Side-chain replacements in a minibinder against a HigA family antidote protein

The starting design is an 88-residue minibinder that lays its strands against helices and loops of a HigA family addiction module antidote protein from a Chloroflexota bacterium. All structures here are computed, and every verdict on binding is a prediction drawn from a modelled interface, not a measurement.

Target: MPMKSPPHPGDTVLVLCFEPFDLSITDAATHLKVDETYLAALCEGQDRITADLAVRLEQAFGGTAESWLRLQTAHDLELARSSTCDVERFEPAA

Starting binder: MYKYRVFFMLDKNVNVYEVLGELRGILAPTVISDEDLSFWFNDLFIFFSVTSDLDLESFIEFMKDAFKQSDFLKKVPIRIRIRKEKKR

Predicted complex (target, then binder):
Amino acid sequence: MPMKSPPHPGDTVLVLCFEPFDLSITDAATHLKVDETYLAALCEGQDRITADLAVRLEQAFGGTAESWLRLQTAHDLELARSSTCDVERFEPAA
Amino acid sequence: MYKYRVFFMLDKNVNVYEVLGELRGILAPTVISDEDLSFWFNDLFIFFSVTSDLDLESFIEFMKDAFKQSDFLKKVPIRIRIRKEKKR
Repeated sequence: MPMKSPPHPGDTVLVLCFEPFDLSITDAATHLKVDETYLAALCEGQDRITADLAVRLEQAFGGTAESWLRLQTAHDLELARSSTCDVERFEPAA
Repeated sequence: MYKYRVFFMLDKNVNVYEVLGELRGILAPTVISDEDLSFWFNDLFIFFSVTSDLDLESFIEFMKDAFKQSDFLKKVPIRIRIRKEKKR
């Protein structure tokens, strides 16, 4: 049960998957077979974990793709909820 | 005073709630403010931020020692990383 927002998902990938093995972004992109520019942006907090990346992370580093995507979803929701929402509850005509 | 972000990656069969219980016991003596201790978790991850008087090397050694002394944590395959958060 979440108690507070998680770190950026890309920071989690960097810290838990690349840093422990001294993988550069280039080496990681080569191993994961993903675009290096995308992966660099992700690790800088400027992009998101896609389903495709989540499956690759599961295969390469463990966990489940679902857990990686839940991390991304939690971050996305926290960001969205920190903004003002002035949408009213839909009420059908009486 | 230092702010740390701690990242845990759990094995699939690890009981996250038992890990959280151990962590709360470990972290209580070092936490300057209970409101600064925050957890986010699911079946794979635990993240927390903590404000502490311990510098990075001392905090890492504290955590390592606490893990060695816990009958539960010492035998669980957990990937752990600690980062000092910068103010700027």

The binder's F7, W40, F45 and F47 cover a largely nonpolar surface that includes target P7, T12, L16, W68 and L71. Around them, binder D43 pairs with target R70, and binder R83 with target D11. Below, residues belong to the binder unless marked as the target's.

The first variant combines R5M and S38W, whose original residues only graze target P7 and K4, respectively. Predicted binding is essentially unchanged, so the start remains the incumbent, the best design so far. M5 rests on target P7 and W38 on target M3, K4 and S5, but the added contact brings no evident benefit.

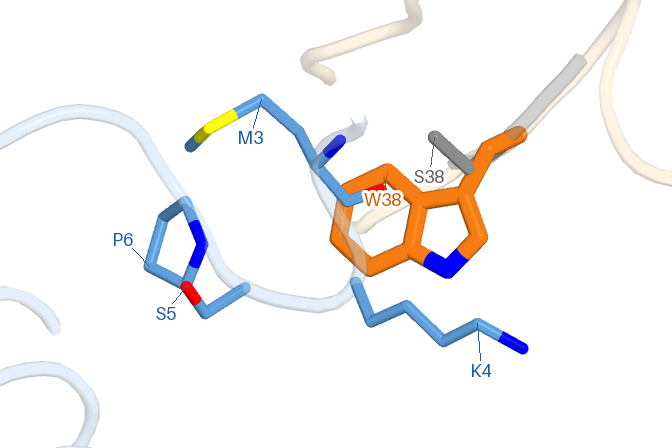
S38W beside target M3, K4, S5 and P6, with the old side chain gray, the new one orange and target residues blue. Only one of the repeated predictions is pictured each time, with dashes for its possible hydrogen bonds; a bond that most other predictions lack is treated as absent in the text.

Next come R24V, D43Y and R83Y. R24 has no stable contact, D43 bonds to target S67 and R70, and R83 meets target D11 and V15. The variant is predicted to bind worse and is dropped. It has no reliable pose, so blaming the removal of its salt-bridging side chains is only a guess.

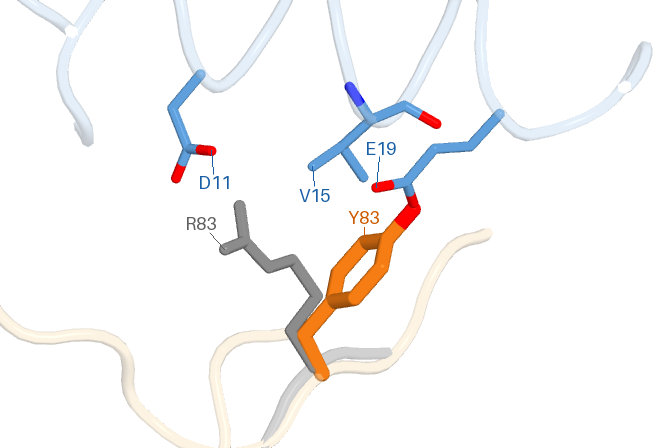
R83Y with target D11, V15 and E19, the variant overlaid on the earlier design's pose.

F39Y and S49D replace a phenylalanine that brushes target M3 and a serine with no lasting contact. The modelled interface improves greatly, and this becomes the incumbent. Y39 forms backbone-to-backbone hydrogen bonds with target M1 and M3, while D49 lies against target M3. The target's N-terminal segment seems to settle alongside the binder's second strand, though neither replacement can be credited alone.

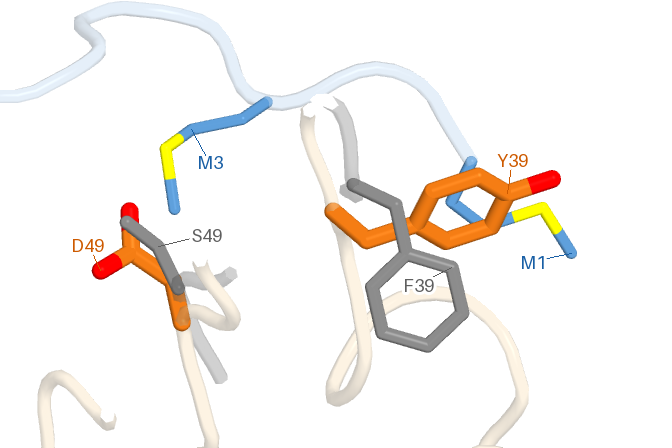
F39Y and S49D with target M1 and M3.

L37I alters a residue that skims target M1, and D43G removes the side chain bonded to target S67 and R70. The pair scores level with the incumbent and is not kept. I37 and G43 make only faint contact, but N42 now hydrogen-bonds to target R70, perhaps compensating for the aspartate.

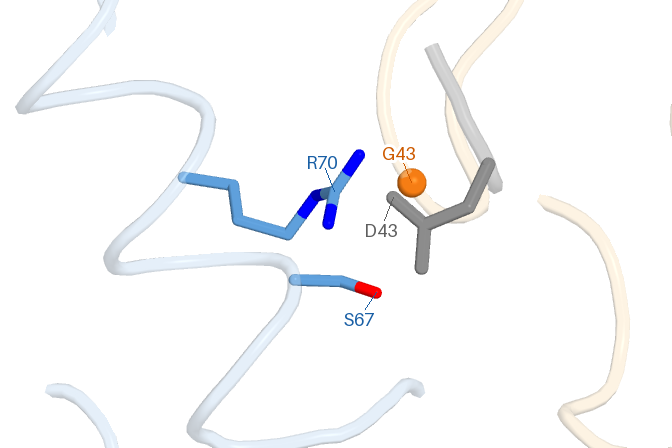
D43G with target S67 and R70.

Another variant carries R5S, L37W and D49W. In the incumbent, R5 touches target M3 and P7 and bonds to the backbone of target S5, L37 skims target M1, and D49 meets target M3. Predicted binding is weaker, so all are discarded. S5 of the binder loses contact, while W37 reaches target M1 and W49 target S5. Y39 loses its bond to target M1, suggesting that the strand pairing is disturbed.

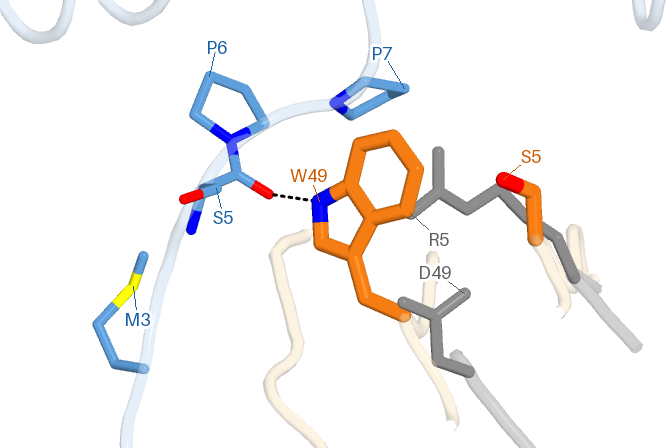
D49W and R5S with target M3, S5, P6 and P7.

Y39M and D43Y change the residue paired with target M1 and M3 and the aspartate facing target S67 and R70. This variant scores below the incumbent. M39 keeps the backbone bonds, and Y43 lies on target E66, S67 and R70 without a salt bridge. Since glycine at 43 was tolerated, tyrosine's bulk or the change at 39 seems a likelier cause than lost charge.

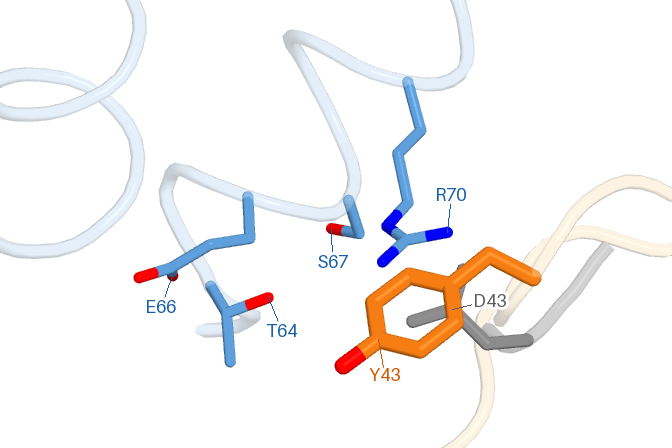
D43Y with target T64, E66, S67 and R70.

Then come F7Y, L44D and R83K. F7 sits on target P7, V15 and L16, L44 on target G63 and S67, and R83 pairs with target D11 and E19. The result is predicted to bind more tightly and takes over as incumbent. Y7 keeps the ring's packing and hydrogen-bonds to target D11, D44 bonds to target T64 and S67, and K83 meets target V15 and E19. Matching polar groups to polar neighbors plausibly helps, although the contributions cannot be separated.

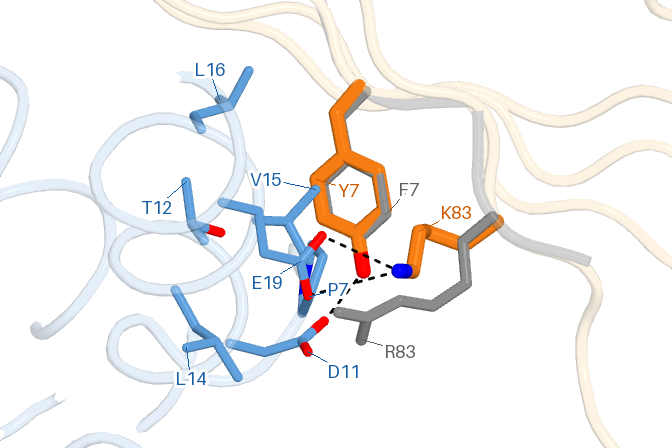
F7Y and R83K with target P7, D11, T12, L14, V15, L16 and E19.

F47M and R81K replace a ring touching target M3, P6, P7, T12 and L71, and an arginine meeting target V15, E19 and P20. The modelled interface deteriorates sharply, and the variant is rejected. No dependable pose emerges, but a flexible methionine may be a poor substitute for such a central ring.

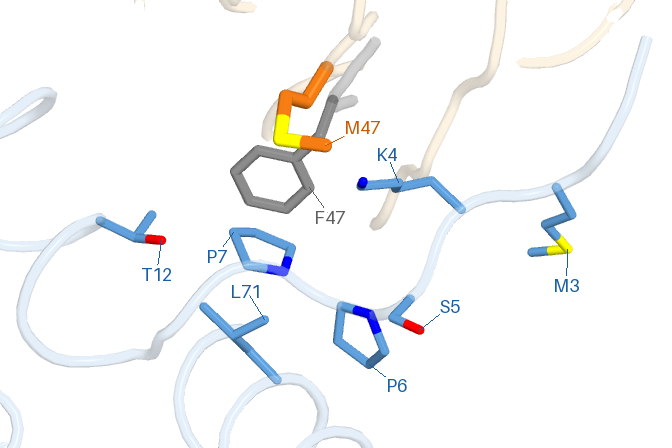
F47M with target M3, K4, S5, P6, P7, T12 and L71.

Y39M is now paired with N42E. Y39 holds target M1 and M3, and N42 bonds to the backbone of target S67. The design is predicted to bind worse, leaving the incumbent in place. E42 gains a salt bridge with target R70, but M39 only grazes target P2 and M3. Losing the strand pairing probably outweighs the new charge pair.

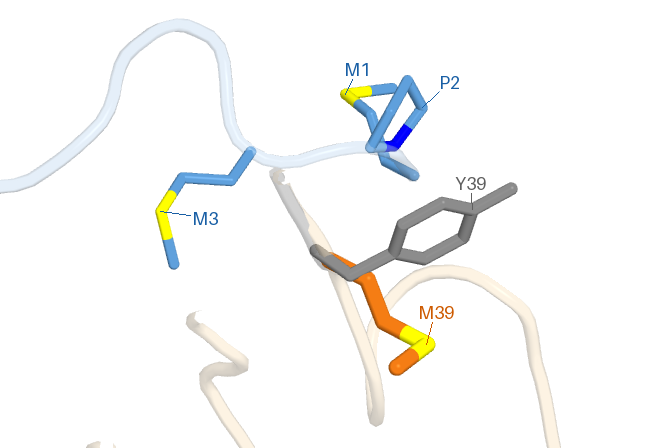
Y39M with target M1, P2 and M3.

Of the residues changed by M9Q, E18R and K74G, only M9 has steady contacts, with target L16 and G62. Predicted binding hardly moves, and the incumbent stays. Q9 still touches target L16 and the other two remain off the interface, so methionine appears dispensable here.

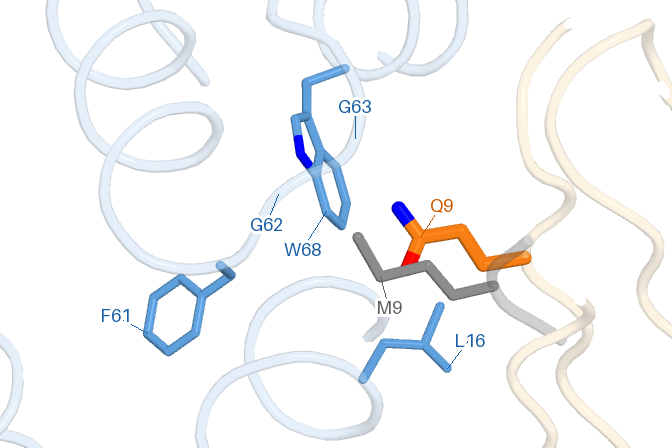
M9Q with target L16, F61, G62, G63 and W68.

The next variant has Y39M, F45I and K83P. Y39 pairs with the target's N-terminus, F45 spans target T12, L16, S67, W68 and L71, and K83 meets target V15 and E19. It scores far below the incumbent and is set aside. I45 reaches only target S67 and W68, P83 loses contact, and M39 bonds only to target M1. Isoleucine probably underfills the ring's space, and proline may also distort its strand.

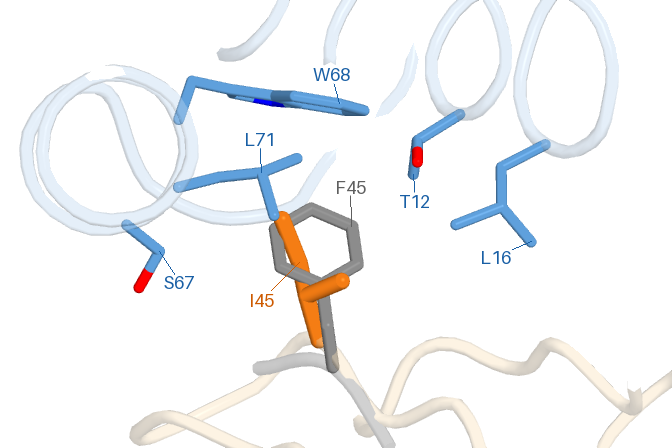
F45I with target T12, L16, S67, W68 and L71.

S38Y replaces a serine lying on target M1 and M3, while F47M again removes the ring between target P7 and L71. Predicted binding is much weaker, and neither is kept. The model cannot place the binder with confidence. Both F47M variants share this behavior, which points toward the missing ring without isolating it.

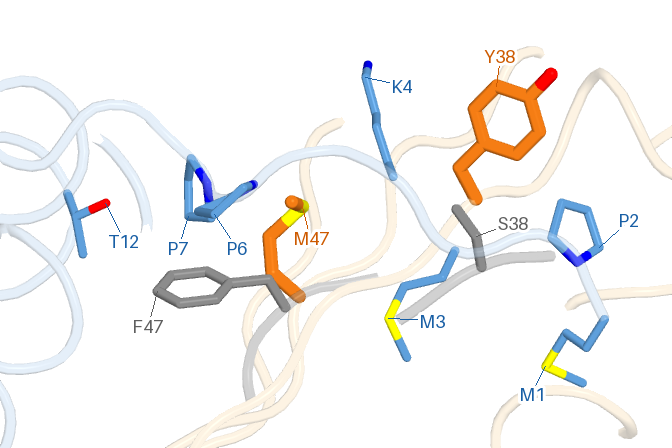
F47M and S38Y with target M1, P2, M3, K4, P6, P7 and T12.

Y7L and Y39I exchange two tyrosines, one contacting target P7, D11, V15 and L16, the other target M1 and M3. This variant is predicted to bind far more weakly and is dropped. L7 retains only target V15 and L16, while I39 preserves the backbone bonds. Leucine's shorter reach is a plausible cause, though W40 also slips off target S5 and P6.

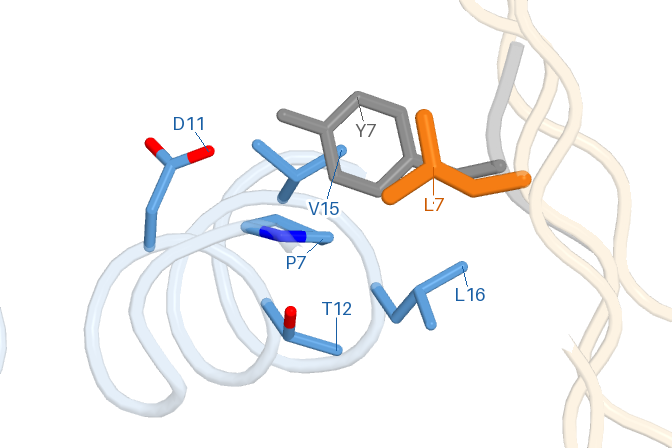
Y7L with target P7, D11, T12, V15 and L16.

R5K and D34E are conservative replacements of residues that rest on target P7 and brush target M1, respectively. The modelled interface is about as good as before, so the incumbent stands. Both contacts persist. Y7 loses its bond to target D11 while gaining target T12, hinting that this bond is not essential.

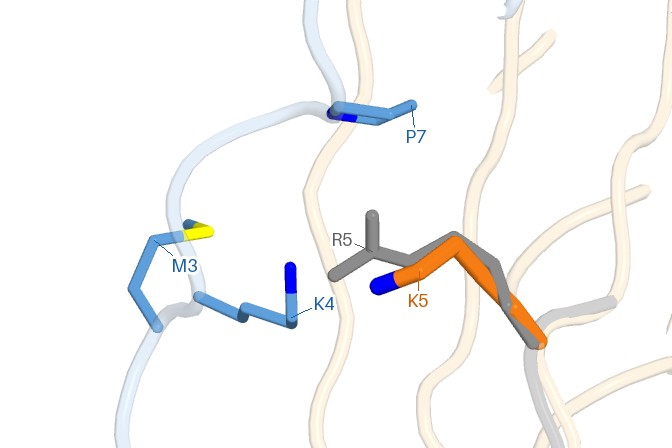
R5K with target M3, K4 and P7.

F47L and R81H revisit the ring spanning target M3 to L71 and the arginine beside target V15, E19 and P20. The variant is predicted to bind much worse and is not carried forward. L47 touches only target P7 and H81 only target V15, while neighboring W40 and F45 also lose contacts. Hydrophobicity alone seems insufficient at 47, though histidine may share the blame.

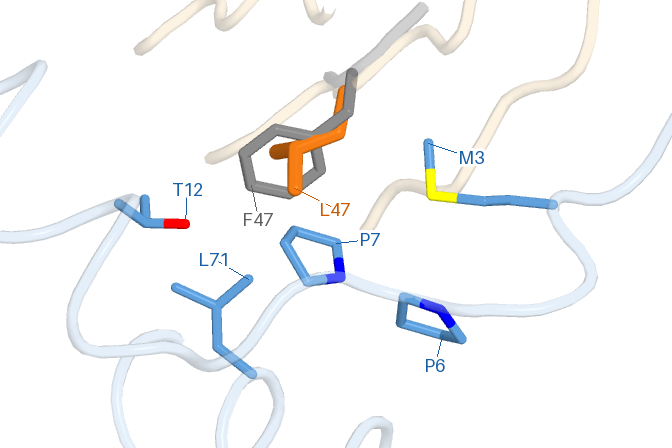
F47L with target M3, P6, P7, T12 and L71.

M9Q returns with R81Q. M9 touches target L16 and G62, and R81 lies on target V15 and P20 while pairing with target E19. Predicted binding is stronger, making this the incumbent. Q9 keeps target L16, and Q81 gives up the salt bridge but fits against target V15, L16 and P20. Because M9Q made little difference in other company, Q81 is the likelier contributor, perhaps because a shorter, neutral side chain suits this nonpolar patch.

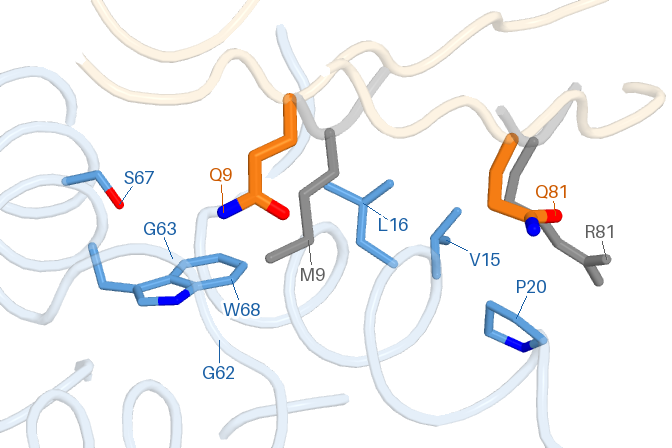
R81Q and M9Q with target V15, L16, P20, G62, G63, S67 and W68.

P29K and L56K change helix residues with no steady target contact, and the accompanying L37I changes one whose backbone bonds to target M1. The modelled interface deteriorates markedly, so the variant is rejected. I37 keeps that bond and neither lysine engages the target. R5 loses target M3 and S5, and D44 its salt bridge with target R70, but the contacts do not explain why. The lysines may unsettle the binder's own fold.

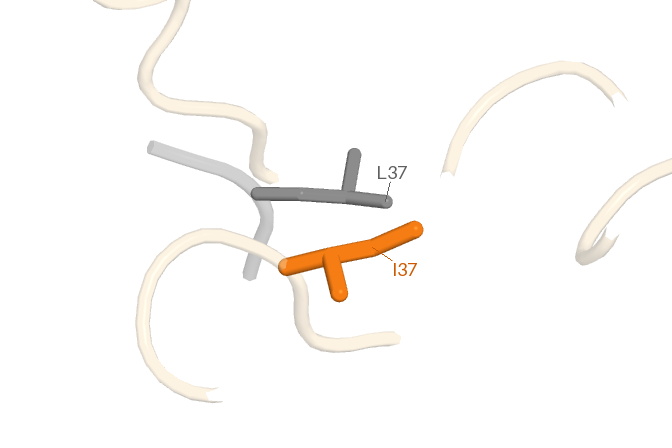
L37I, with no target residue near enough to be drawn.

The best design overall carries F7Y, M9Q, F39Y, L44D, S49D, R81Q and R83K. It is predicted to bind far better than the start, with a confidently modelled interface.

Final binder: MYKYRVYFQLDKNVNVYEVLGELRGILAPTVISDEDLSYWFNDDFIFFDVTSDLDLESFIEFMKDAFKQSDFLKKVPIRIQIKKEKKR

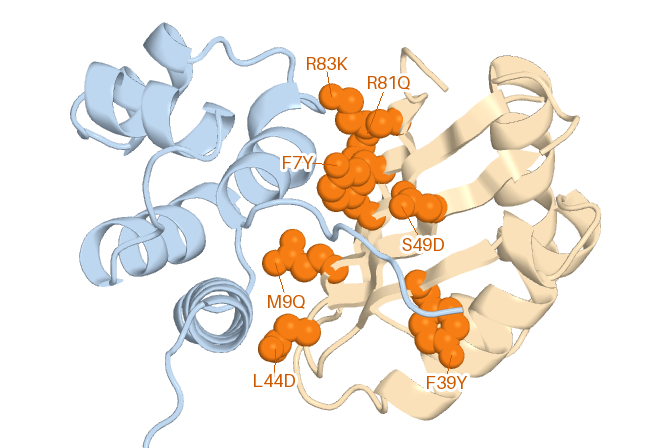
The final complex, with the target pale blue, the binder pale orange and side chains that differ from the start as orange spheres.

For this target, the predictions favor an aromatic center of Y7, W40, F45 and F47 covering target P7, T12, L16, W68 and L71. They also favor backbone pairing of binder positions 37 and 39 with the target's N-terminus, with tyrosine at 39 and aspartate at 49. At the rim, the preferred set is aspartate at 44 near target S67 and R70, glutamine at 81 over target V15, L16 and P20, and lysine at 83 near target E19. Positions 9 and 43 look more forgiving. Although these replacements always came in combination, the predictions argue against aliphatic residues at 7, 39, 45 or 47, tyrosine at 43, proline at 83, and assuming that changes away from the interface are harmless.